Target, a RidA family protein from Pseudomonadota: MPLDPATGACPVRQPSPPPPQGLYVPARRHNDLVFVSGMTPRRNGVLLHAGQVAADAPAELYEEAVRLATGNALQAAETQLRSAERIASVVSLTVYVNAPPGFTRHSQIADIASRHIQDRLPAVLPSRAAIGVASLPGNAVVEISMIASVSSGD

Starting minibinder: GKDKVSFEQGGLKYVIDLDERELEEFDASGRRLKSAKIDSAKAIKYKSKKGESPVFRIRVKEKSYLFNKNHKPSDSDLRRLLEWIENQ

The two are predicted to dock like this:
Amino acid sequence: MPLDPATGACPVRQPSPPPPQGLYVPARRHNDLVFVSGMTPRRNGVLLHAGQVAADAPAELYEEAVRLATGNALQAAETQLRSAERIASVVSLTVYVNAPPGFTRHSQIADIASRHIQDRLPAVLPSRAAIGVASLPGNAVVEISMIASVSSGD
Amino acid sequence: GKDKVSFEQGGLKYVIDLDERELEEFDASGRRLKSAKIDSAKAIKYKSKKGESPVFRIRVKEKSYLFNKNHKPSDSDLRRLLEWIENQ
């Protein structure tokens, strides 16, 4: 198999996170922390959910997009694990929402990400920011970044 | 006269051609950037202070575009798009 020109390594056999969309890596490990780049709801290189949220819509309308972006972030963190390691927790979670003036449901949208994390990891809640922004890359509906901790099994 | 509806978001104009089932994307100068067939369209309704409102999910291949009243459609465009979706 050809080497990945960005890393110089053979592609891994596990599911891969979305490739970076510029001069950065999907995740970077420093000691037992993994810093994860902002992830949009992409699958197979394609942004699947674009558009600004509706100012007065319930957050649940955006569940699929938030879950996909959160899953992409967790996958990126997992690429930094060594043998027998696991993601122990999400320490910090930042949720950026492509939001118009008057939108006020940032926390409810971010709760979807928190719940997705709880479904994947032991019942651990991250610290969190939920932020409305005027635009996101590719007009993505959400973008999610995180800092995760690593545990070496027992 | 045309059976088209439009939305603005992200500095771009989107036109849904109801007859051709196409989504067209235009830049600020009016140049068409993309055109593609619509695979599916759904209206997800919710209650707002001014009554029932929809979010439109327009799927082109694997990508979903979300349009709503914040994207500067006319009331006529909203009604026509909703009717078009409901008659699918």

All structures and binding effects here are predicted from modelled interfaces, not measured.

## Step 1: V55M and L66M

The binder's Val55, on strand 6, rests against target Leu61. Its Leu66, on strand 7, pairs backbones with target Ala50 and touches Tyr62. With methionine at both positions, the variant is predicted to bind more weakly than the incumbent, here the starting design. It cannot be placed reliably on the target, perhaps because the longer side chains fit this hydrophobic patch poorly.

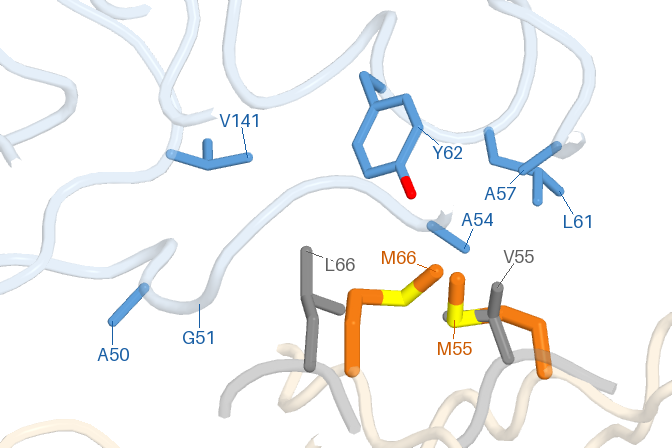
V55M and L66M near target Ala50, Leu61 and Tyr62, with old side chains gray, new ones orange and target residues blue. The close-ups each come from a single predicted structure, whose polar contacts are dashed; some don't hold up in repeat predictions, and the text doesn't count them.

## Step 2: K47R and H71S

Binder Lys47, on strand 5, has no stable target contact, while loop residue His71 leans on target Gln52. Predicted binding improves greatly, and this variant becomes the incumbent. Neither new residue holds a contact, and hydrogen bonds from binder Gln9 to target Asn139 and binder Arg57 to the target's Leu61 backbone disappear. Serine may relieve crowding beside Gln52, but the two mutations cannot be separated.

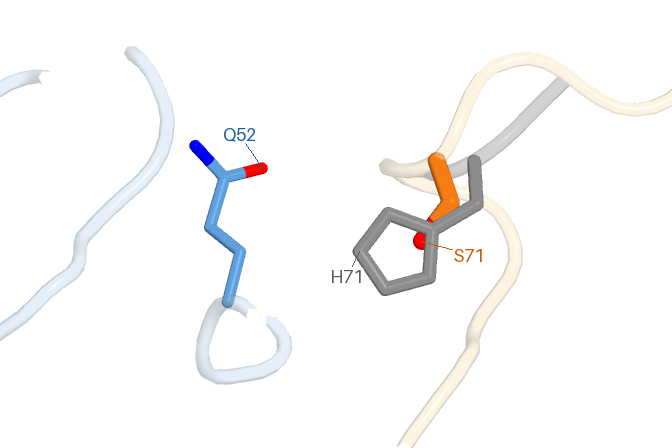
H71S beside target Gln52.

## Step 3: G1S

Gly1, at the binder's N-terminus, makes no lasting contact with the target. G1S is predicted to leave binding about the same, so the incumbent stays. Serine likewise finds no partner.

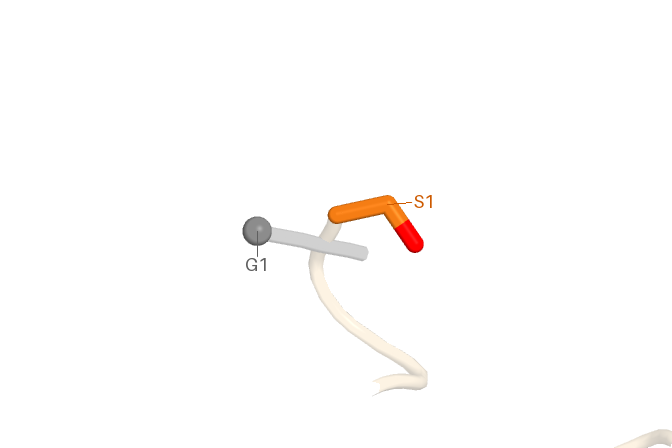
G1S, with no target residue close enough to show.

## Step 4: V55L and K63R

Binder Val55 touches target Leu61, and binder Lys63, on strand 7, lies against target Leu47. The computed effect of these mutations is to weaken binding, and both are dropped. The new residues keep those contacts, and arginine adds a hydrogen bond to the Leu47 backbone, so the contacts do not explain the loss.

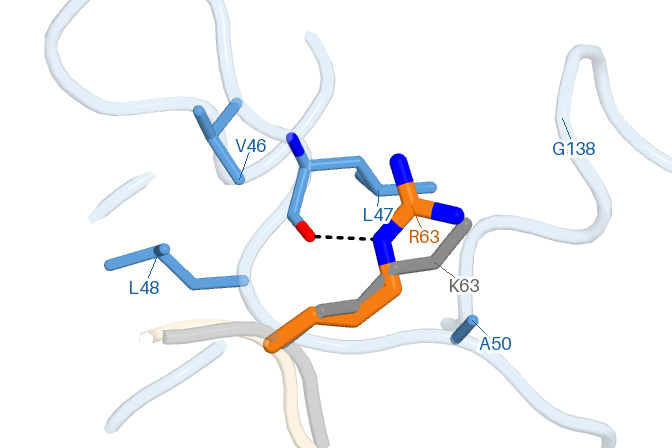
K63R near target Val46, Leu47 and Leu48.

## Step 5: Q9R

On binder strand 1, Gln9 sits against target Gly51 and hydrogen-bonds to the Gln52 backbone. With Q9R, predicted binding worsens sharply, and glutamine stays. No dependable binding arrangement emerges. Arginine may be too long for this close approach to the target's main chain, and its side chain cannot accept a hydrogen bond as glutamine's can.

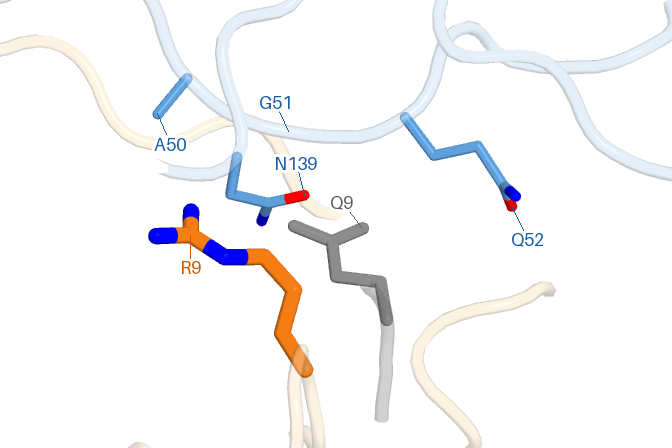
Q9R near target Gly51, Gln52 and Asn139.

## Step 6: Y14F and I44K

Binder Tyr14, on strand 2, grazes target Asn139, and binder Ile44, on strand 5, meets target Leu61. The variant is predicted to bind far more weakly than the incumbent and is discarded. Phe14 has no persistent contact, while Lys44 still meets Leu61. New contacts from binder Arg57 to target His49 and binder Leu66 to target Ala50 and Val141 do not compensate. A charge beside leucine is a plausible cost, though the missing tyrosine hydroxyl may also matter.

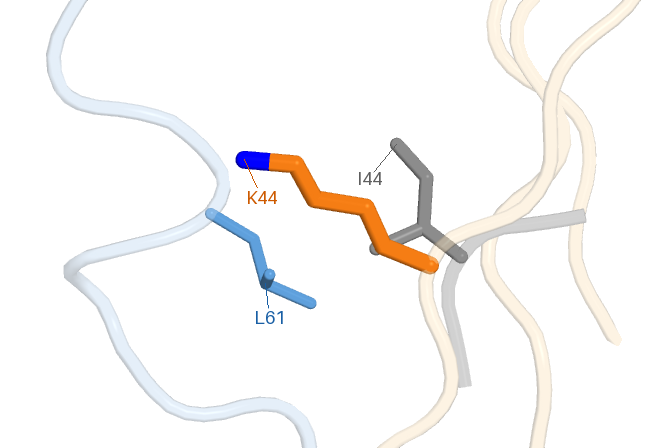
I44K beside target Leu61.

## Step 7: Y46M and E62S

Tyr46, on binder strand 5, lies across target Ala54, Asp56, Ala57, Pro58 and Leu61, hydrogen-bonding to Asp56. Binder loop residue Glu62 brushes target Arg43, Val46 and Leu48. The prediction is much weaker binding, so the incumbent stands. The variant's position on the target is uncertain. Losing the broad aromatic ring seems the likelier cause, although this step does not isolate it.

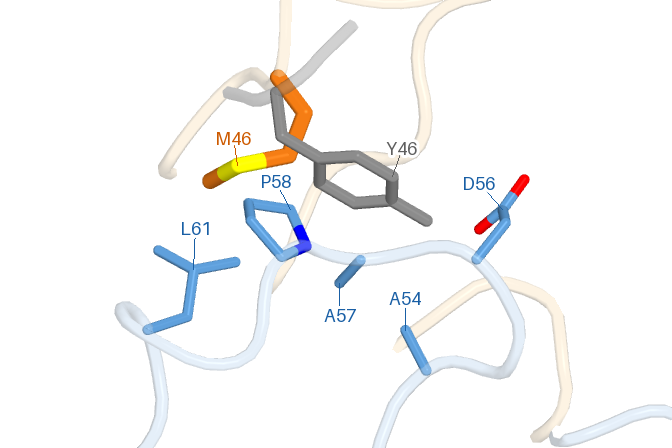
Y46M, overlaid on the earlier design's pose, near target Asp56, Pro58 and Leu61.

## Step 8: Y46F and N68D

Binder Tyr46 offers its hydroxyl to target Asp56. In a binder loop, Asn68 hydrogen-bonds to the target's Gln52 backbone and touches Ala54. These mutations are predicted to make a far poorer binder, and neither is kept. Both hydrogen bonds vanish, and Phe46 loses touch with target Ala54 and Leu61. Bonds from binder Ser48 to target Asp56 and binder Asn70 to the target's Ala55 backbone also go. Each mutation removes a hydrogen-bond donor, which probably loosens the hold on this target loop.

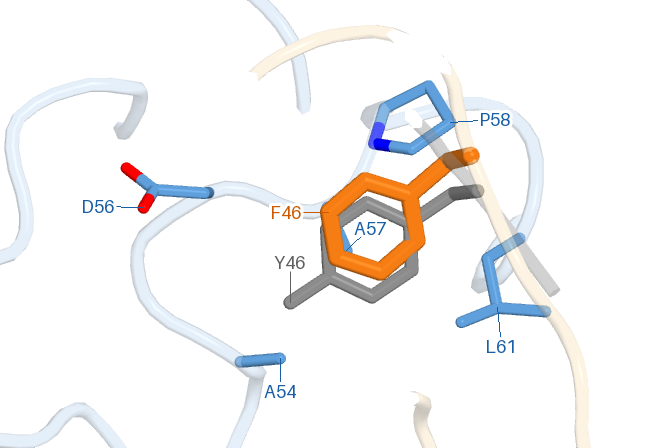
Y46F near target Ala54, Asp56, Pro58 and Leu61.

## Step 9: S48A and N68H

Binder loop residue Ser48 hydrogen-bonds to target Asp56, as binder Asn68 does to the target's Gln52 backbone. The modelled effect is to weaken binding greatly, and the pair is rejected. Ala48 loses contact, while His68 keeps its bond and adds one to the target's Val53 backbone. Binder Tyr46 leaves target Ala54, and binder Glu52 approaches Asp56. Trading a donor for a nearby negative charge may hurt at Asp56, as may histidine's bulk.

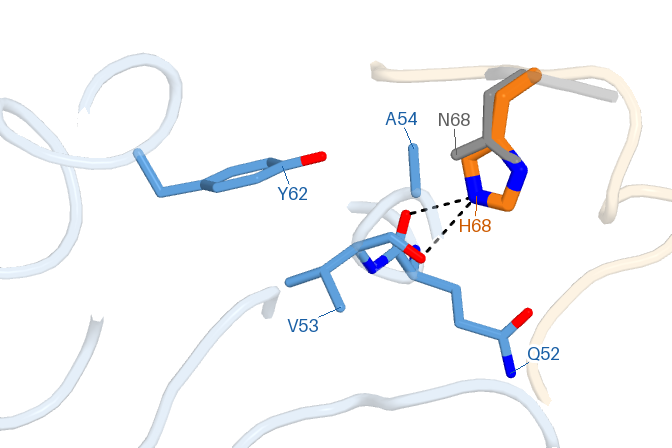
N68H near target Gln52, Val53 and Ala54.

## Step 10: N68Q

This mutation lengthens binder Asn68, which contacts target Gln52 and Ala54, by one methylene. Predicted binding worsens greatly, so asparagine remains. No reliable complex is obtained. Because the amide is preserved, the result suggests that reach and geometry matter here.

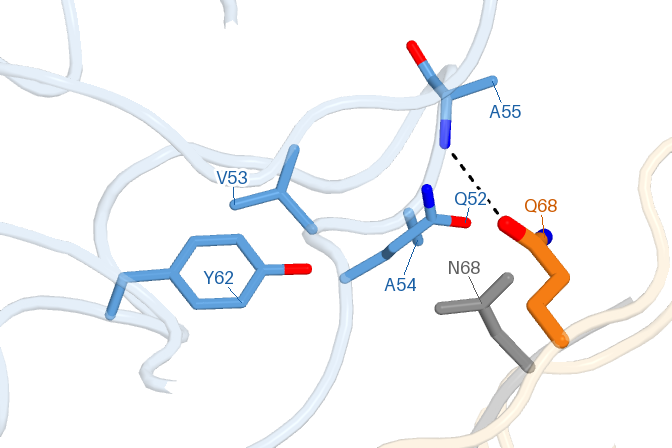
N68Q near target Gln52, Val53 and Ala54.

## Step 11: K63H and L66M

Along binder strand 7, Lys63 touches target Leu47, and Leu66 engages target Ala50 and Tyr62. Compared with the incumbent, the variant is expected to bind far more weakly and is set aside. Those contacts survive, and His63 adds a bond to the Leu47 backbone. However, binder Tyr46 loses target Ala54, and binder Asn70 loses its bond to target Ala55, suggesting that one or both mutations shift how the binder sits.

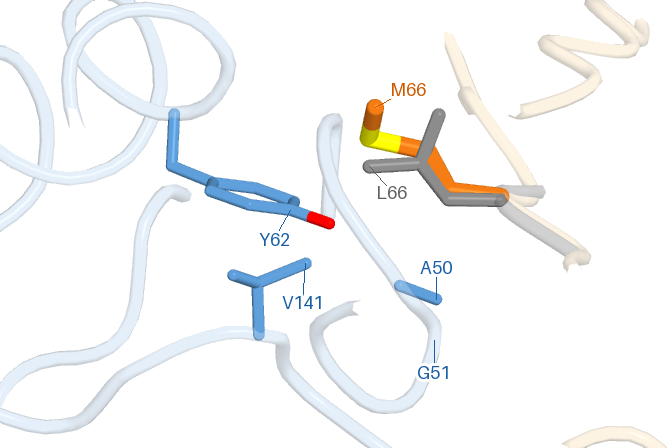
L66M near target Ala50, Tyr62 and Val141.

## Step 12: Y46R

Binder Tyr46 spans the target surface from Ala54 to Leu61 and bonds to Asp56. For arginine, the prediction is greatly weakened binding, and tyrosine is retained. The variant has no trustworthy placement. Although arginine could in principle pair with Asp56, it apparently cannot replace a flat ring with a well-positioned hydroxyl.

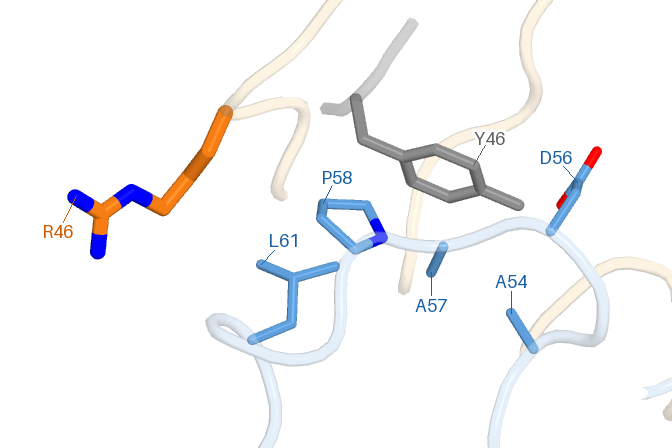
Y46R, overlaid on the earlier design's pose, near target Asp56, Pro58 and Leu61.

## Step 13: N70D

Binder loop residue Asn70 hydrogen-bonds to the target's Ala55 backbone and rests on Pro100. N70D is predicted to give a better binder, which becomes the incumbent. Aspartate keeps both contacts despite sitting near the like charge of target Asp56, and binder Lys69 gains a salt bridge to Asp56. That bridge, or a stronger backbone hydrogen bond to the carboxylate, may outweigh the repulsion.

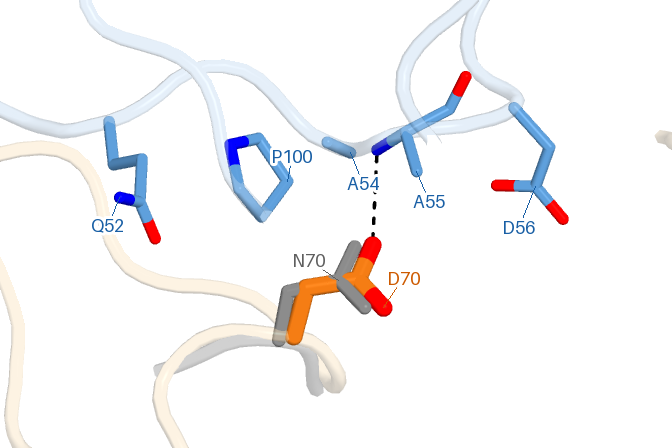
N70D near target Ala55, Asp56 and Pro100.

## Step 14: R59K and K63V

Binder Arg59, on strand 6, has no regular target partner, while binder Lys63 lies on target Leu47. Together these mutations strengthen predicted binding, and both are carried forward. Lys59 remains unengaged, Val63 only skims target Val46, Leu47 and Leu48, and binder Tyr65 now settles against target Ala50. Valine favors strands and suits nonpolar neighbors, so it may steady this edge, though R59K could contribute.

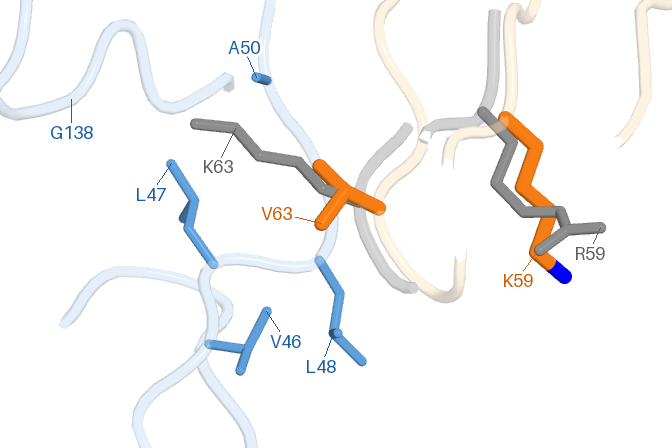
K63V and R59K, shown with target Val46, Leu47, Leu48 and Ala50.

## Step 15: S71D and N87K

Neither the binder's loop residue Ser71 nor its helix residue Asn87 consistently touches the target. With both mutated, computed binding worsens, and the incumbent stays. Lys87 finds no partner, but Asp71 touches and hydrogen-bonds to target Gln52. Binder Gln9 exchanges its bond to the Gln52 backbone for one to target Asn139, possibly a poor trade.

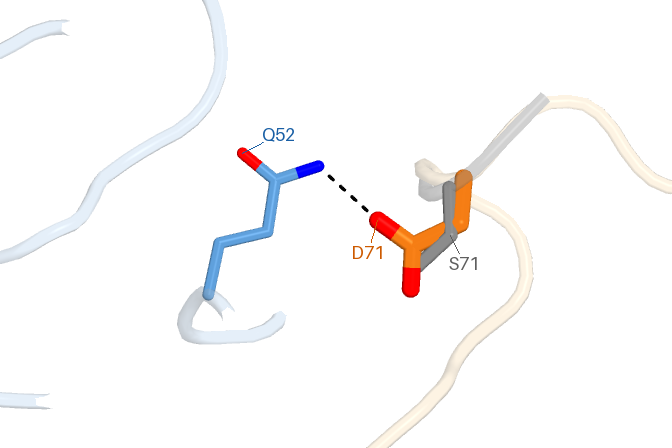
S71D beside target Gln52.

## Step 16: S71D

Here binder Ser71, which has no stable contact, is mutated alone. The variant is predicted to bind more weakly than the incumbent and is dropped. Asp71 again bonds to target Gln52, and binder Gln9 makes the same switch. S71D is therefore enough to cause a loss, probably because its new hydrogen bond comes at the expense of a more useful one.

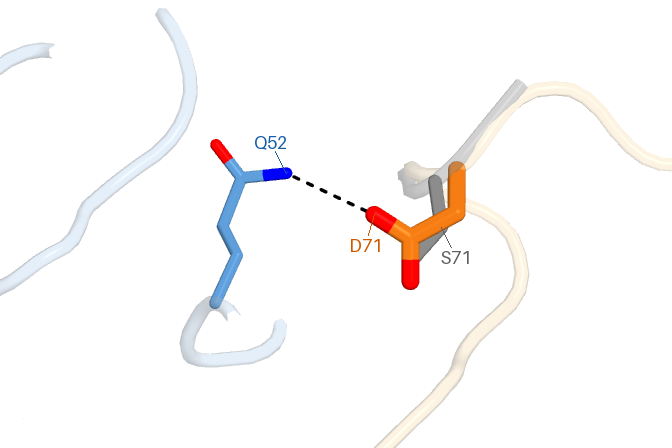
S71D next to target Gln52.

## Step 17: Y46F and L66I

Binder Tyr46 bonds to target Asp56 and covers its neighbors, while binder Leu66 meets target Ala50 and Tyr62. Binding is predicted to be much weakened, and neither mutation is adopted. Ile66 preserves leucine's contacts, whereas Phe46 loses the Asp56 hydrogen bond and its contact with target Ala54. As in step 8, this points to the hydroxyl, although Y46F is paired with another mutation both times.

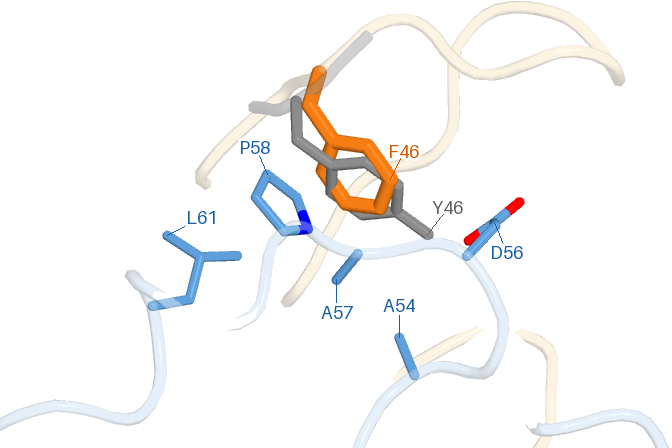
Y46F near target Ala54, Asp56, Pro58 and Leu61.

## Step 18: S35K and L82R

Binder Ser35, on strand 4, and Leu82, in the helix, have no sustained target contacts. The mutations are predicted to leave binding essentially unchanged and are not kept. Neither new side chain engages the target, and binder Gln9 gains a bond to target Asn139 without evident benefit.

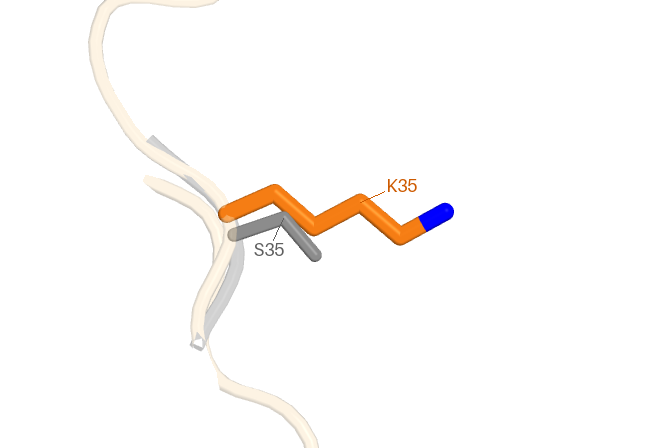
S35K, with no target residue near enough to show.

## What the predictions favor

The best design carries K47R, R59K, K63V, N70D and H71S, and is predicted to bind far better than the starting design, with a confidently modelled interface.

Final sequence: GKDKVSFEQGGLKYVIDLDERELEEFDASGRRLKSAKIDSAKAIKYRSKKGESPVFRIKVKEVSYLFNKDSKPSDSDLRRLLEWIENQ

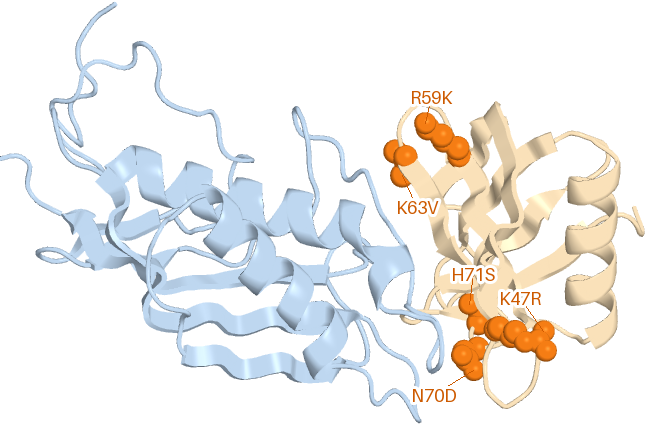
The final complex, with the target pale blue, the binder pale orange and side chains that differ from the start as orange spheres.

The predictions favor a binder that pairs a strand with the target's backbone and grips the adjoining loop with well-fitted polar groups. Binder Ser64 and Leu66 provide the pairing along target Leu48 and Ala50, with Leu66 also resting on target Tyr62. Binder Tyr46, Ser48 and Lys69 surround target Asp56 with hydroxyls and a positive charge. Tyrosine appears especially well suited to position 46, where its ring also covers target Ala54, Ala57, Pro58 and Leu61.

For bonding to the target's Gln52 backbone, the favored binder residues are glutamine at 9 and the short amide of asparagine at 68. Aspartate is preferred at binder position 70, beside target Ala55 and Pro100. A small, neutral serine at 71 and valine at 63 also look favorable in the binder, though each arrives with a second mutation.

The predictions argue against arginine at binder position 9 or 46, glutamine at 68 and aspartate at 71. Less directly, paired mutations caution against removing the hydroxyl at 46 or 48, placing a charge at 44, enlarging Val55 or replacing Leu66. An added hydrogen bond is no assurance of better predicted binding, particularly when an existing bond to the target's backbone is lost.